A histidine on a β-strand sits in the middle of this site, with hydrophobic side chains on one flank and charged ones close by. It belongs to a DNA-directed DNA polymerase from Actinomycetota, possibly just one domain of it, and the binder is a 69-residue minibinder.

Target sequence: MAALADNAAVRRILHVDMNAFFVACELLRRPELVGRPVVVGGSAQRGVVAAASYEARQFGVKSAMASAQAHRLCPHAVFLDGDHDFYGEISGRVFEVFHHFTPLVEGLSLDEAFLHVTGAQRIFGVASEIARQVRDAVRDGADLLDLM

Starting binder: EEIEEEIEVEELEDGEILYVLKFRVFKDDGSVTIYIVYTLIKKSMDDDERKELLERVKKKFLELIAKLQ

Folding the sequences together gives this model.
Amino acid sequence: MAALADNAAVRRILHVDMNAFFVACELLRRPELVGRPVVVGGSAQRGVVAAASYEARQFGVKSAMASAQAHRLCPHAVFLDGDHDFYGEISGRVFEVFHHFTPLVEGLSLDEAFLHVTGAQRIFGVASEIARQVRDAVRDGADLLDLM
Amino acid sequence: EEIEEEIEVEELEDGEILYVLKFRVFKDDGSVTIYIVYTLIKKSMDDDERKELLERVKKKFLELIAKLQ
Repeated sequence: MAALADNAAVRRILHVDMNAFFVACELLRRPELVGRPVVVGGSAQRGVVAAASYEARQFGVKSAMASAQAHRLCPHAVFLDGDHDFYGEISGRVFEVFHHFTPLVEGLSLDEAFLHVTGAQRIFGVASEIARQVRDAVRDGADLLDLM
Repeated sequence: EEIEEEIEVEELEDGEILYVLKFRVFKDDGSVTIYIVYTLIKKSMDDDERKELLERVKKKFLELIAKLQ
């Protein structure tokens, strides 16, 4: 904080972005795919990558890439069409977790939000502690692997 | 209104990096609000992915500020 801001209002906001969210959701229903290269979006021949597992990204697969390209880069990748209704259900549980920390949650998408945590600090500690607690609570409460 | 920004980095013990984006928002009435935006990034994130994320955070935050005014 600058010294000239002694009387300024201070607002603290935590940005949460859940890495590879669609893949994490699919792994909840298909645990046999954990540790494998997985691509959500399209098929080996058509479409666009919506999300890619860590394993697939090691082969150069990226979001927004043509799925045929992703297949050439990672021939053994498992391609899943996606299930937006299921992802919405999981996202709803994640946002319930966010609301345990603050009533002021601004959702940007199914997997991204701003949490206004100015008022949460007296209960949950400094911002870095809140960030860790949110990460851990999402893992535990929504049963999602390795997000954030 | 006028917005000044700065970015600080705090490395955490778990191999994660906390990016702290500070925005001073100056309103026409002379009031100042300081927004401190935190995002937690894994050290393993690709440099290009990290840069894109930070730019997205800034862009989305500025959109949020416009609503709060």

The binder's third strand pairs backbone to backbone with the target strand that carries this histidine, H15. The binder's helix lies over target H15, E106 and F114, while its second strand faces target S128 and R135. All structures here are computed, and each change in binding reflects how a prediction model rates the interface, with nothing measured. Every mutant is made from the baseline, the best design so far, and compared with it.

## Mutant 1: Valine to phenylalanine in the helix

The substitution V57->F enlarges a binder helix residue that rests against target H15. The mutant scores below the baseline and is dropped. The new ring keeps H15 and also reaches target F114, while binder K42 loses its salt bridge to target D146. An added contact need not help: the ring may be too bulky to let the helix settle comfortably.

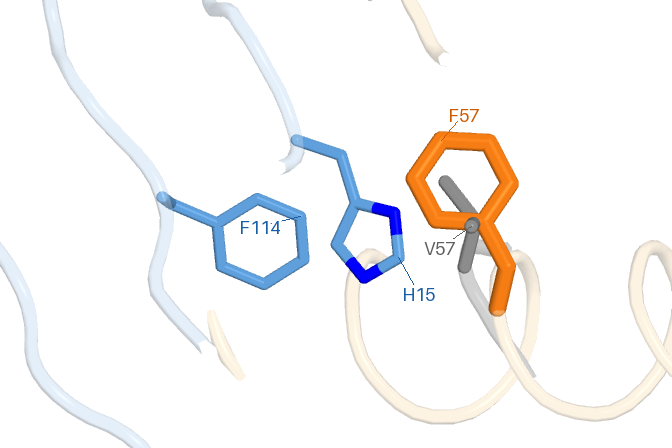
Close-up of V57->F with target H15 and F114, showing the old side chain in gray, the new one in orange and target residues in blue. Each close-up shows one of several predicted models, with close polar atoms joined by dashes; the text counts only contacts that most of the models share.

## Mutant 2: Positions 24, 38 and 42

Here the binder takes R24->Q, Y38->F and K42->L. R24 has no stable target contact. Y38, on the pairing strand, hydrogen-bonds to target R12 and lies against R12 and A127, while K42 forms the salt bridge to target D146.

Together they are predicted to weaken binding sharply. F38 keeps the backbone pairing and touches target R12, L14 and A127, but has no hydroxyl for the hydrogen bond. L42 meets target R135 and M148 and cannot form a salt bridge. Either polar loss could matter, and this mutant cannot separate them.

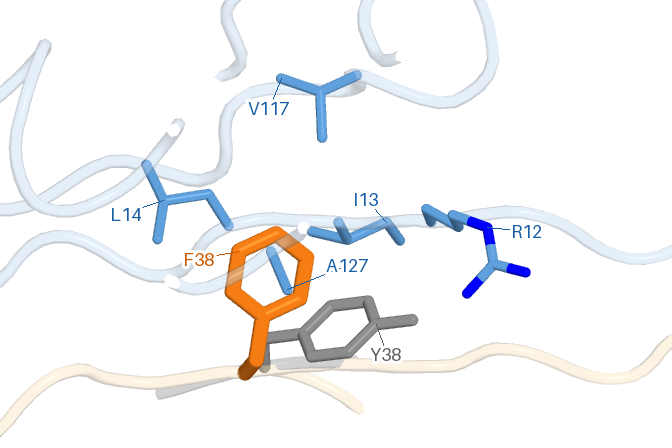
Y38->F is shown with target R12, I13, L14, V117 and A127.

## Mutant 3: Leucine to lysine on the third strand

L40->K puts a charge where the binder only grazes target A131, R135 and M148. The result is about level with the baseline, so leucine stays. K40 lies against target M148 and hydrogen-bonds to its backbone, but also approaches the like charge of target R135, and these effects may cancel. Binder K42 again loses its salt bridge, this time with no net cost.

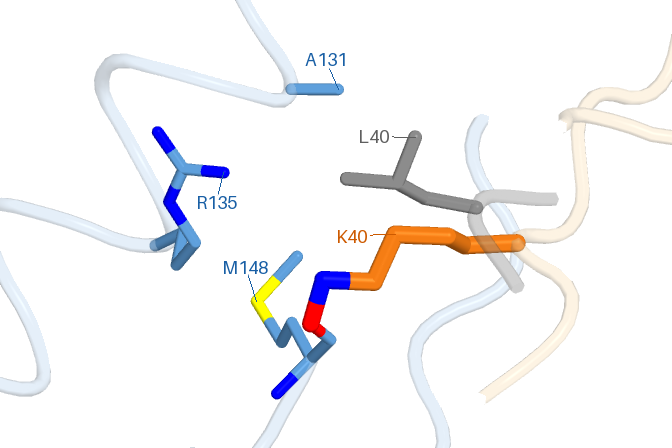
L40->K appears beside target A131, R135 and M148.

## Mutant 4: Leucine to valine on the second strand

Binder L18 rests on target S128, and L18->V shortens it. Predicted binding is essentially unchanged, and the baseline stands. Valine makes no lasting target contact, though binder Y38 picks up target L14 and binder L40 picks up target R135. The contact with the small, polar serine is probably worth little, or is easily made up elsewhere.

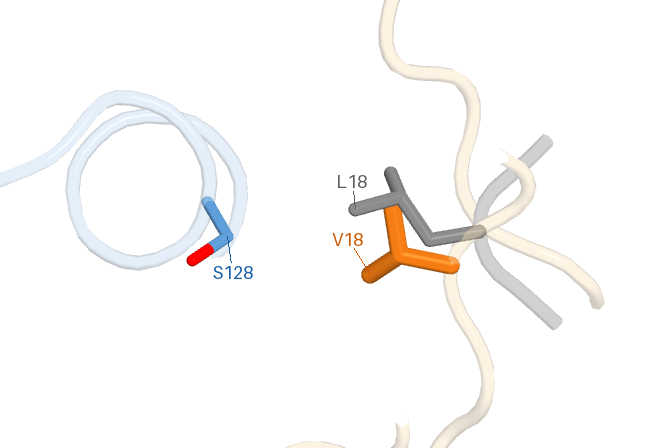
L18->V is drawn with target S128.

## Mutant 5: Positions 12, 16 and 24

This mutant combines L12->R, E16->R and R24->Y. Binder L12 only brushes target S128 and R132, E16 forms a salt bridge with target R135, and R24 has no regular partner.

The trio scores about the same as the baseline and is not kept. R12 of the binder stays peripheral, and Y24 finds no partner. R16 sits against target R135 despite their like charges, and hydrogen-bonds to the backbone of target M148. Reversing a charge without a net penalty suggests that the salt bridge is dispensable, although new contacts may compensate.

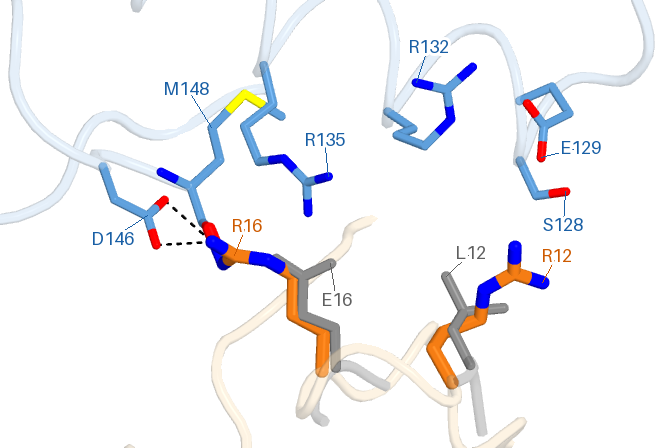
E16->R and L12->R are shown with target S128, E129, R132, R135, D146 and M148.

## Mutant 6: Glutamate to leucine on the second strand

E16->L removes the charge from the binder residue that lies against target R135 and pairs with its positive tip. This substitution is predicted to strengthen binding, and the mutant becomes the baseline. Leucine keeps the contact with R135 without the salt bridge. Arginine has a hydrocarbon stem that a nonpolar neighbor can cover, and this may be worth more here than an ion pair that must compete with water.

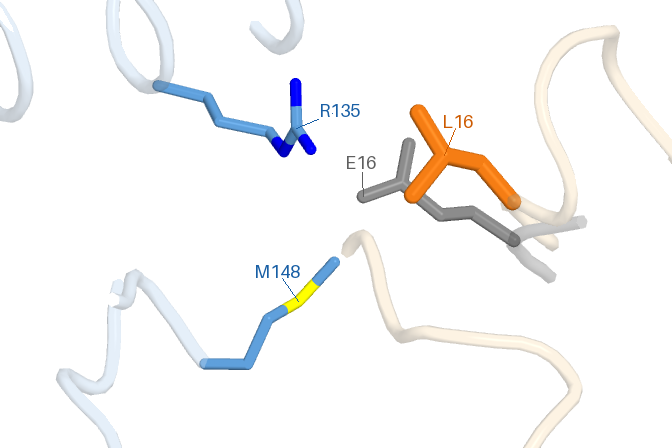
E16->L appears with target R135 and M148.

## Mutant 7: Positions 42, 45 and 64

The substitutions are K42->E, M45->I and L64->V. Binder K42 pairs with target D146, M45 sits in a loop without a stable target contact, and L64 lies on target E106 and F114.

The combination scores below the baseline and is set aside. E42 loses the salt bridge and only skims target M148, while I45 still has no partner. V64 keeps both neighbors, but binder K67 loses its salt bridge to E106. An acid near target D146 or a shorter helix side chain could be responsible, and neither is tested alone.

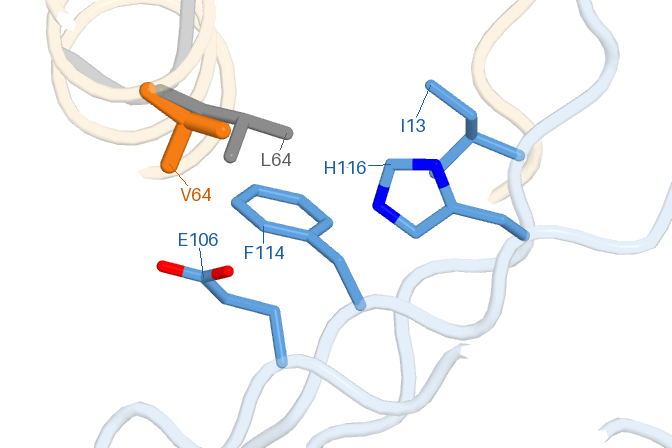
L64->V is drawn with target I13, E106, F114 and H116.

## Mutant 8: Valine to alanine in the helix

V57->A trims the binder's side chain over target H15 to a methyl group. The prediction hardly moves, so valine remains. Alanine still touches H15, and binder T39 gains a hydrogen bond to that histidine's backbone. Taken with the phenylalanine mutant, this suggests a tight spot that accepts a smaller side chain more readily than a larger one.

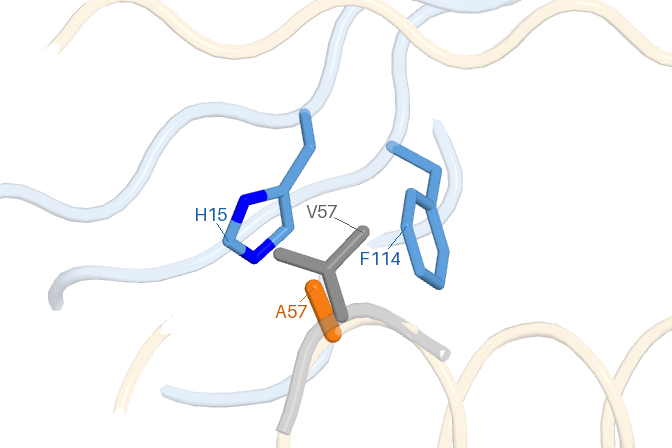
V57->A is shown with target H15 and F114.

## Mutant 9: Isoleucine to glutamate on the third strand

Binder I36 rests on target V10, and its backbone hydrogen-bonds to target R11 and I13. With I36->E, the mutant scores on a par with the baseline and is not adopted. Glutamate preserves those contacts and adds a salt bridge to target R12. However, binder Y38 loses its hydrogen bond to that arginine, and binder T39 loses its own to target H15. The new interaction seems only to replace existing ones.

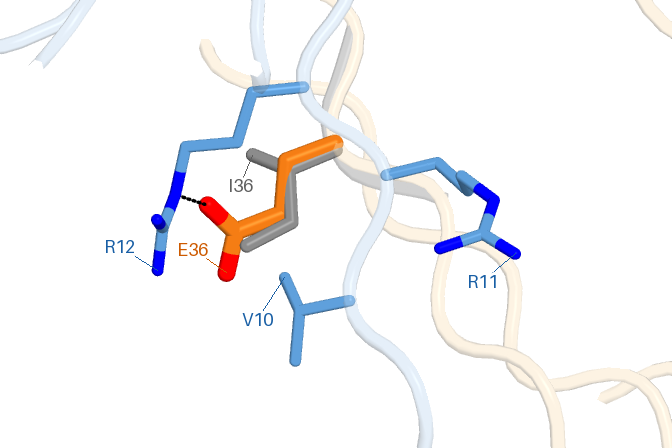
I36->E appears with target V10, R11 and R12.

## Mutant 10: Tyrosine to isoleucine on the third strand

Y38->I replaces the binder ring that touches target R12 and A127 and hydrogen-bonds to the arginine. The model expects weaker binding, so tyrosine is retained. Isoleucine keeps the backbone bonds to target I13 and H15 and touches L14 and A127, but leaves R12. This lone substitution shows that the side chain matters to the prediction. Since phenylalanine also appears in a weaker mutant, the hydroxyl plausibly contributes along with the ring.

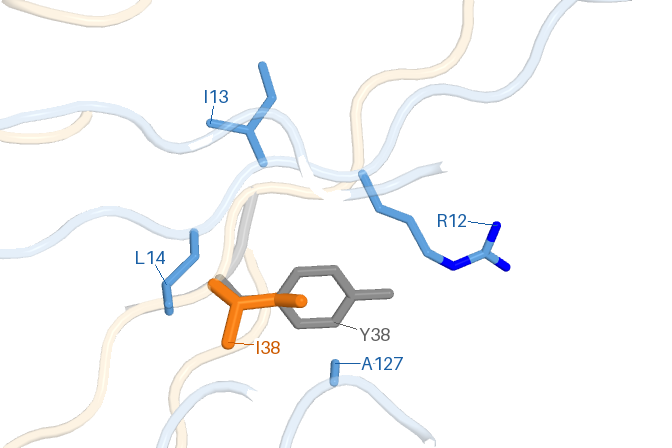
Y38->I is drawn with target R12, I13, L14 and A127.

## Mutant 11: Positions 53, 59 and 61

The binder's helix receives L53->F, K59->R and F61->A. L53 touches target D17, K59 has no consistent target contact, and F61 lies on target I13.

This mutant scores above the baseline and takes its place, carrying all three substitutions forward. F53 spans target H15 and D17, R59 has no partner, and A61 only grazes target F114. Binder K60 gains a salt bridge to target E112, while binder R56 loses its bridges to D17 and E112. Moving bulk along the helix may let it sit better, but no single substitution can take the credit.

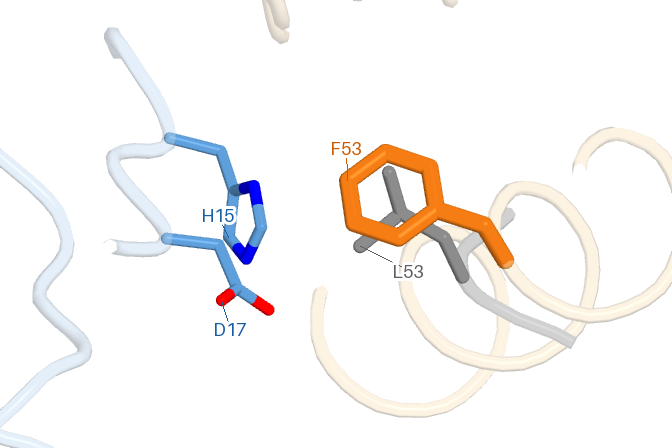
L53->F is shown with target H15 and D17.

## Mutant 12: Lysine to histidine in the helix

K67->H alters a residue near the binder's C-terminus that forms a salt bridge with target E106. Predicted binding holds about steady, and the baseline keeps lysine. Histidine, shorter and mostly uncharged, makes no stable target contact. An ion pair at the rim of an interface is easily replaced by water, which probably explains why it is not missed.

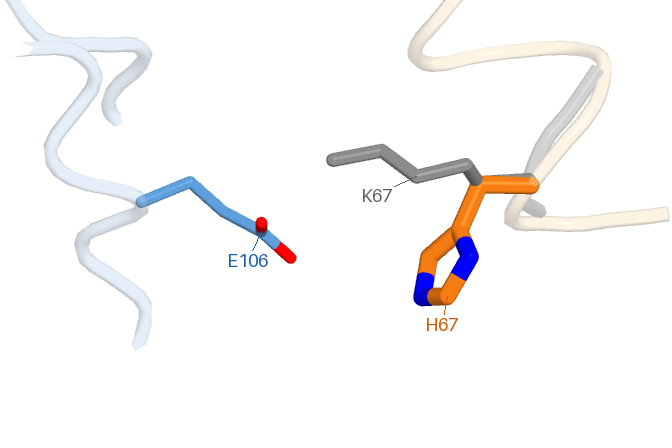
K67->H appears with target E106.

## Mutant 13: Valine to isoleucine on the third strand

V32->I adds a carbon where the binder touches target A8 and makes a backbone hydrogen bond to target A9. The two designs score much alike, so valine stays. Isoleucine makes the same contacts. Both residues are β-branched and suit a strand, and the extra carbon apparently finds nothing useful to cover.

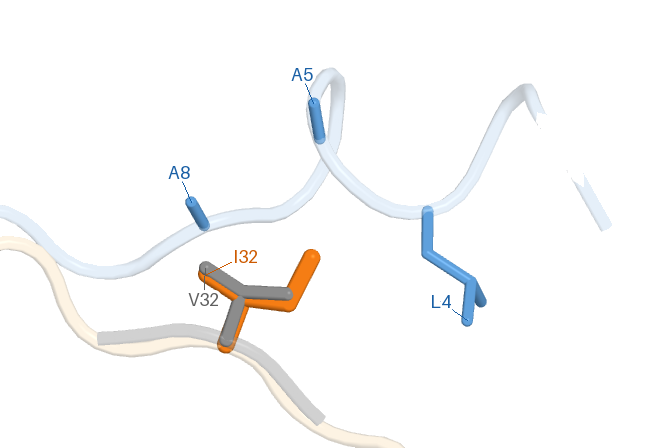
V32->I is drawn with target L4, A5 and A8.

## Mutant 14: Positions 12, 40 and 57

This mutant carries L12->I, L40->N and V57->L. In the baseline, binder L12 touches target S128, L40 lies on target A131 and M148, and V57 rests on target H15.

Binding is predicted to weaken, and none of these is kept. I12 only brushes S128, N40 keeps M148 but loses A131, and binder L16 shifts from target R135 to R132. L57 reaches target F114, as phenylalanine did. Crowding at 57 would fit that earlier result, though lost packing around 40 could also contribute.

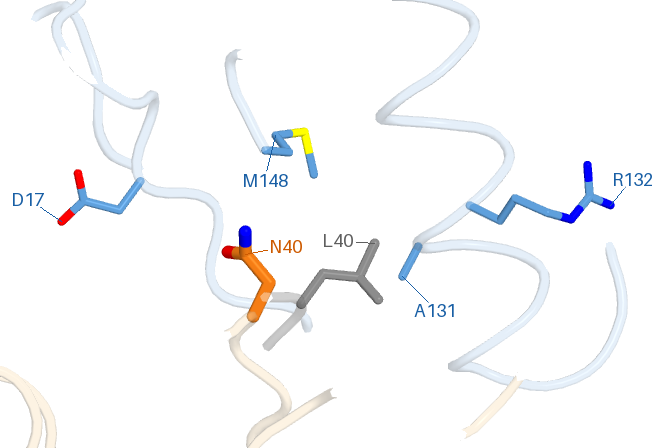
L40->N is shown with target D17, A131, R132 and M148.

## Mutant 15: Positions 32, 38 and 57

The binder now takes V32->W, Y38->R and V57->L. V32 pairs with target A9 and touches A8, Y38 hydrogen-bonds to target R12 and lies on R12, L14 and A127, and V57 meets target H15.

The mutant falls below the baseline, which carries on unchanged. W32 loses the backbone bond to A9. R38 keeps its strand pairing and A127, but sets a positive charge beside target R12 in place of the hydrogen bond. L57 again extends to target F114. Each is a plausible cost, and their shares are unknown.

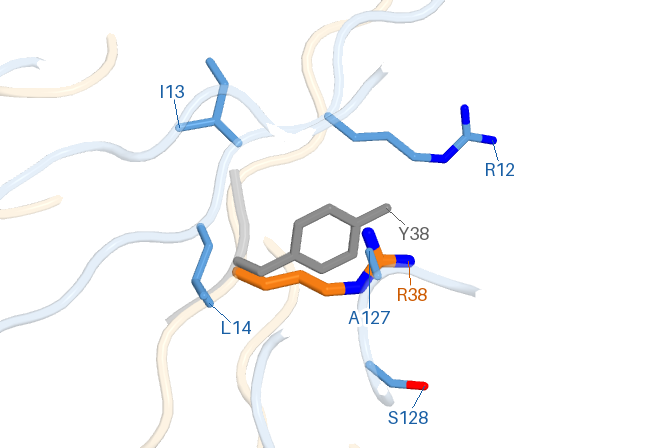
Y38->R appears with target R12, I13, L14, A127 and S128.

## Mutant 16: Positions 10, 16 and 53

The substitutions are E10->R, L16->Y and F53->A. Binder E10 skims target S128, L16 lies against target R135, and F53 covers target H15 and D17.

The mutant scores about even with the baseline and does not replace it. R10 stays peripheral, and A53 loses contact with the target. Y16 touches target R135 and M148 and hydrogen-bonds to target R139 and the M148 backbone, while binder D14 gains salt bridges to target R132 and R135. These gains may offset the missing ring, or F53 may contribute little.

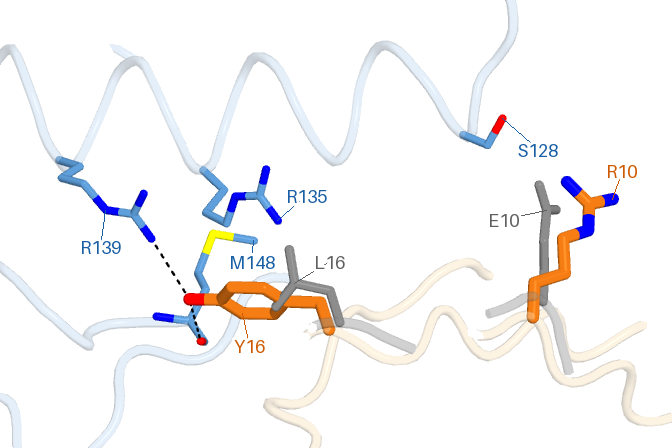
L16->Y and E10->R are drawn with target S128, R135, R139 and M148.

## What the target wants

The best design overall is mutant 11, which carries E16->L, L53->F, K59->R and F61->A. It scores far above the starting binder, and its interface is predicted with confidence.

Final binder: EEIEEEIEVEELEDGLILYVLKFRVFKDDGSVTIYIVYTLIKKSMDDDERKEFLERVKRKALELIAKLQ

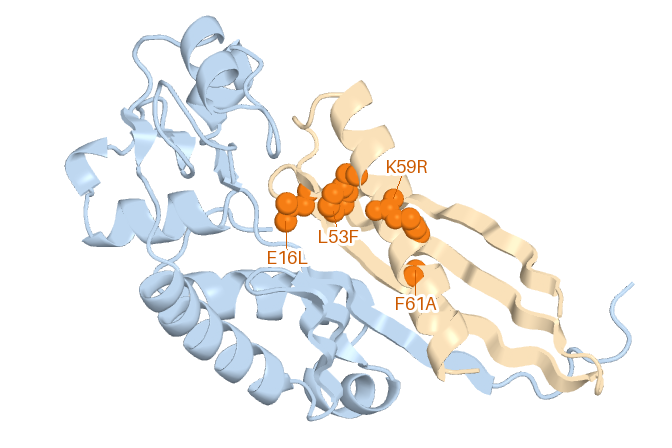
The whole final complex, with the target in pale blue, the binder in pale orange and side chains that differ from the start as orange spheres.

The predictions favor a binder strand whose positions 32, 34, 36 and 38 pair with the target backbone from A9 to H15. Tyrosine is the preferred side chain at 38, covering target L14 and A127 and hydrogen-bonding to target R12. At binder position 16, leucine against target R135 does better than glutamate.

On the helix, the predictions favor valine or alanine at 57, over target H15. Phenylalanine at 53 and alanine at 61 belong to the best design, though they are supported only as a package with R59. In that design, binder K60 and L64 cover target F114, and L40 lies on target A131 and M148.

The changes to avoid are replacing Y38, enlarging position 57 and, less certainly, putting a bulky residue at 32. Salt bridges deserve no automatic credit: adding one at 36 or removing one at 67 leaves predicted binding about where it was.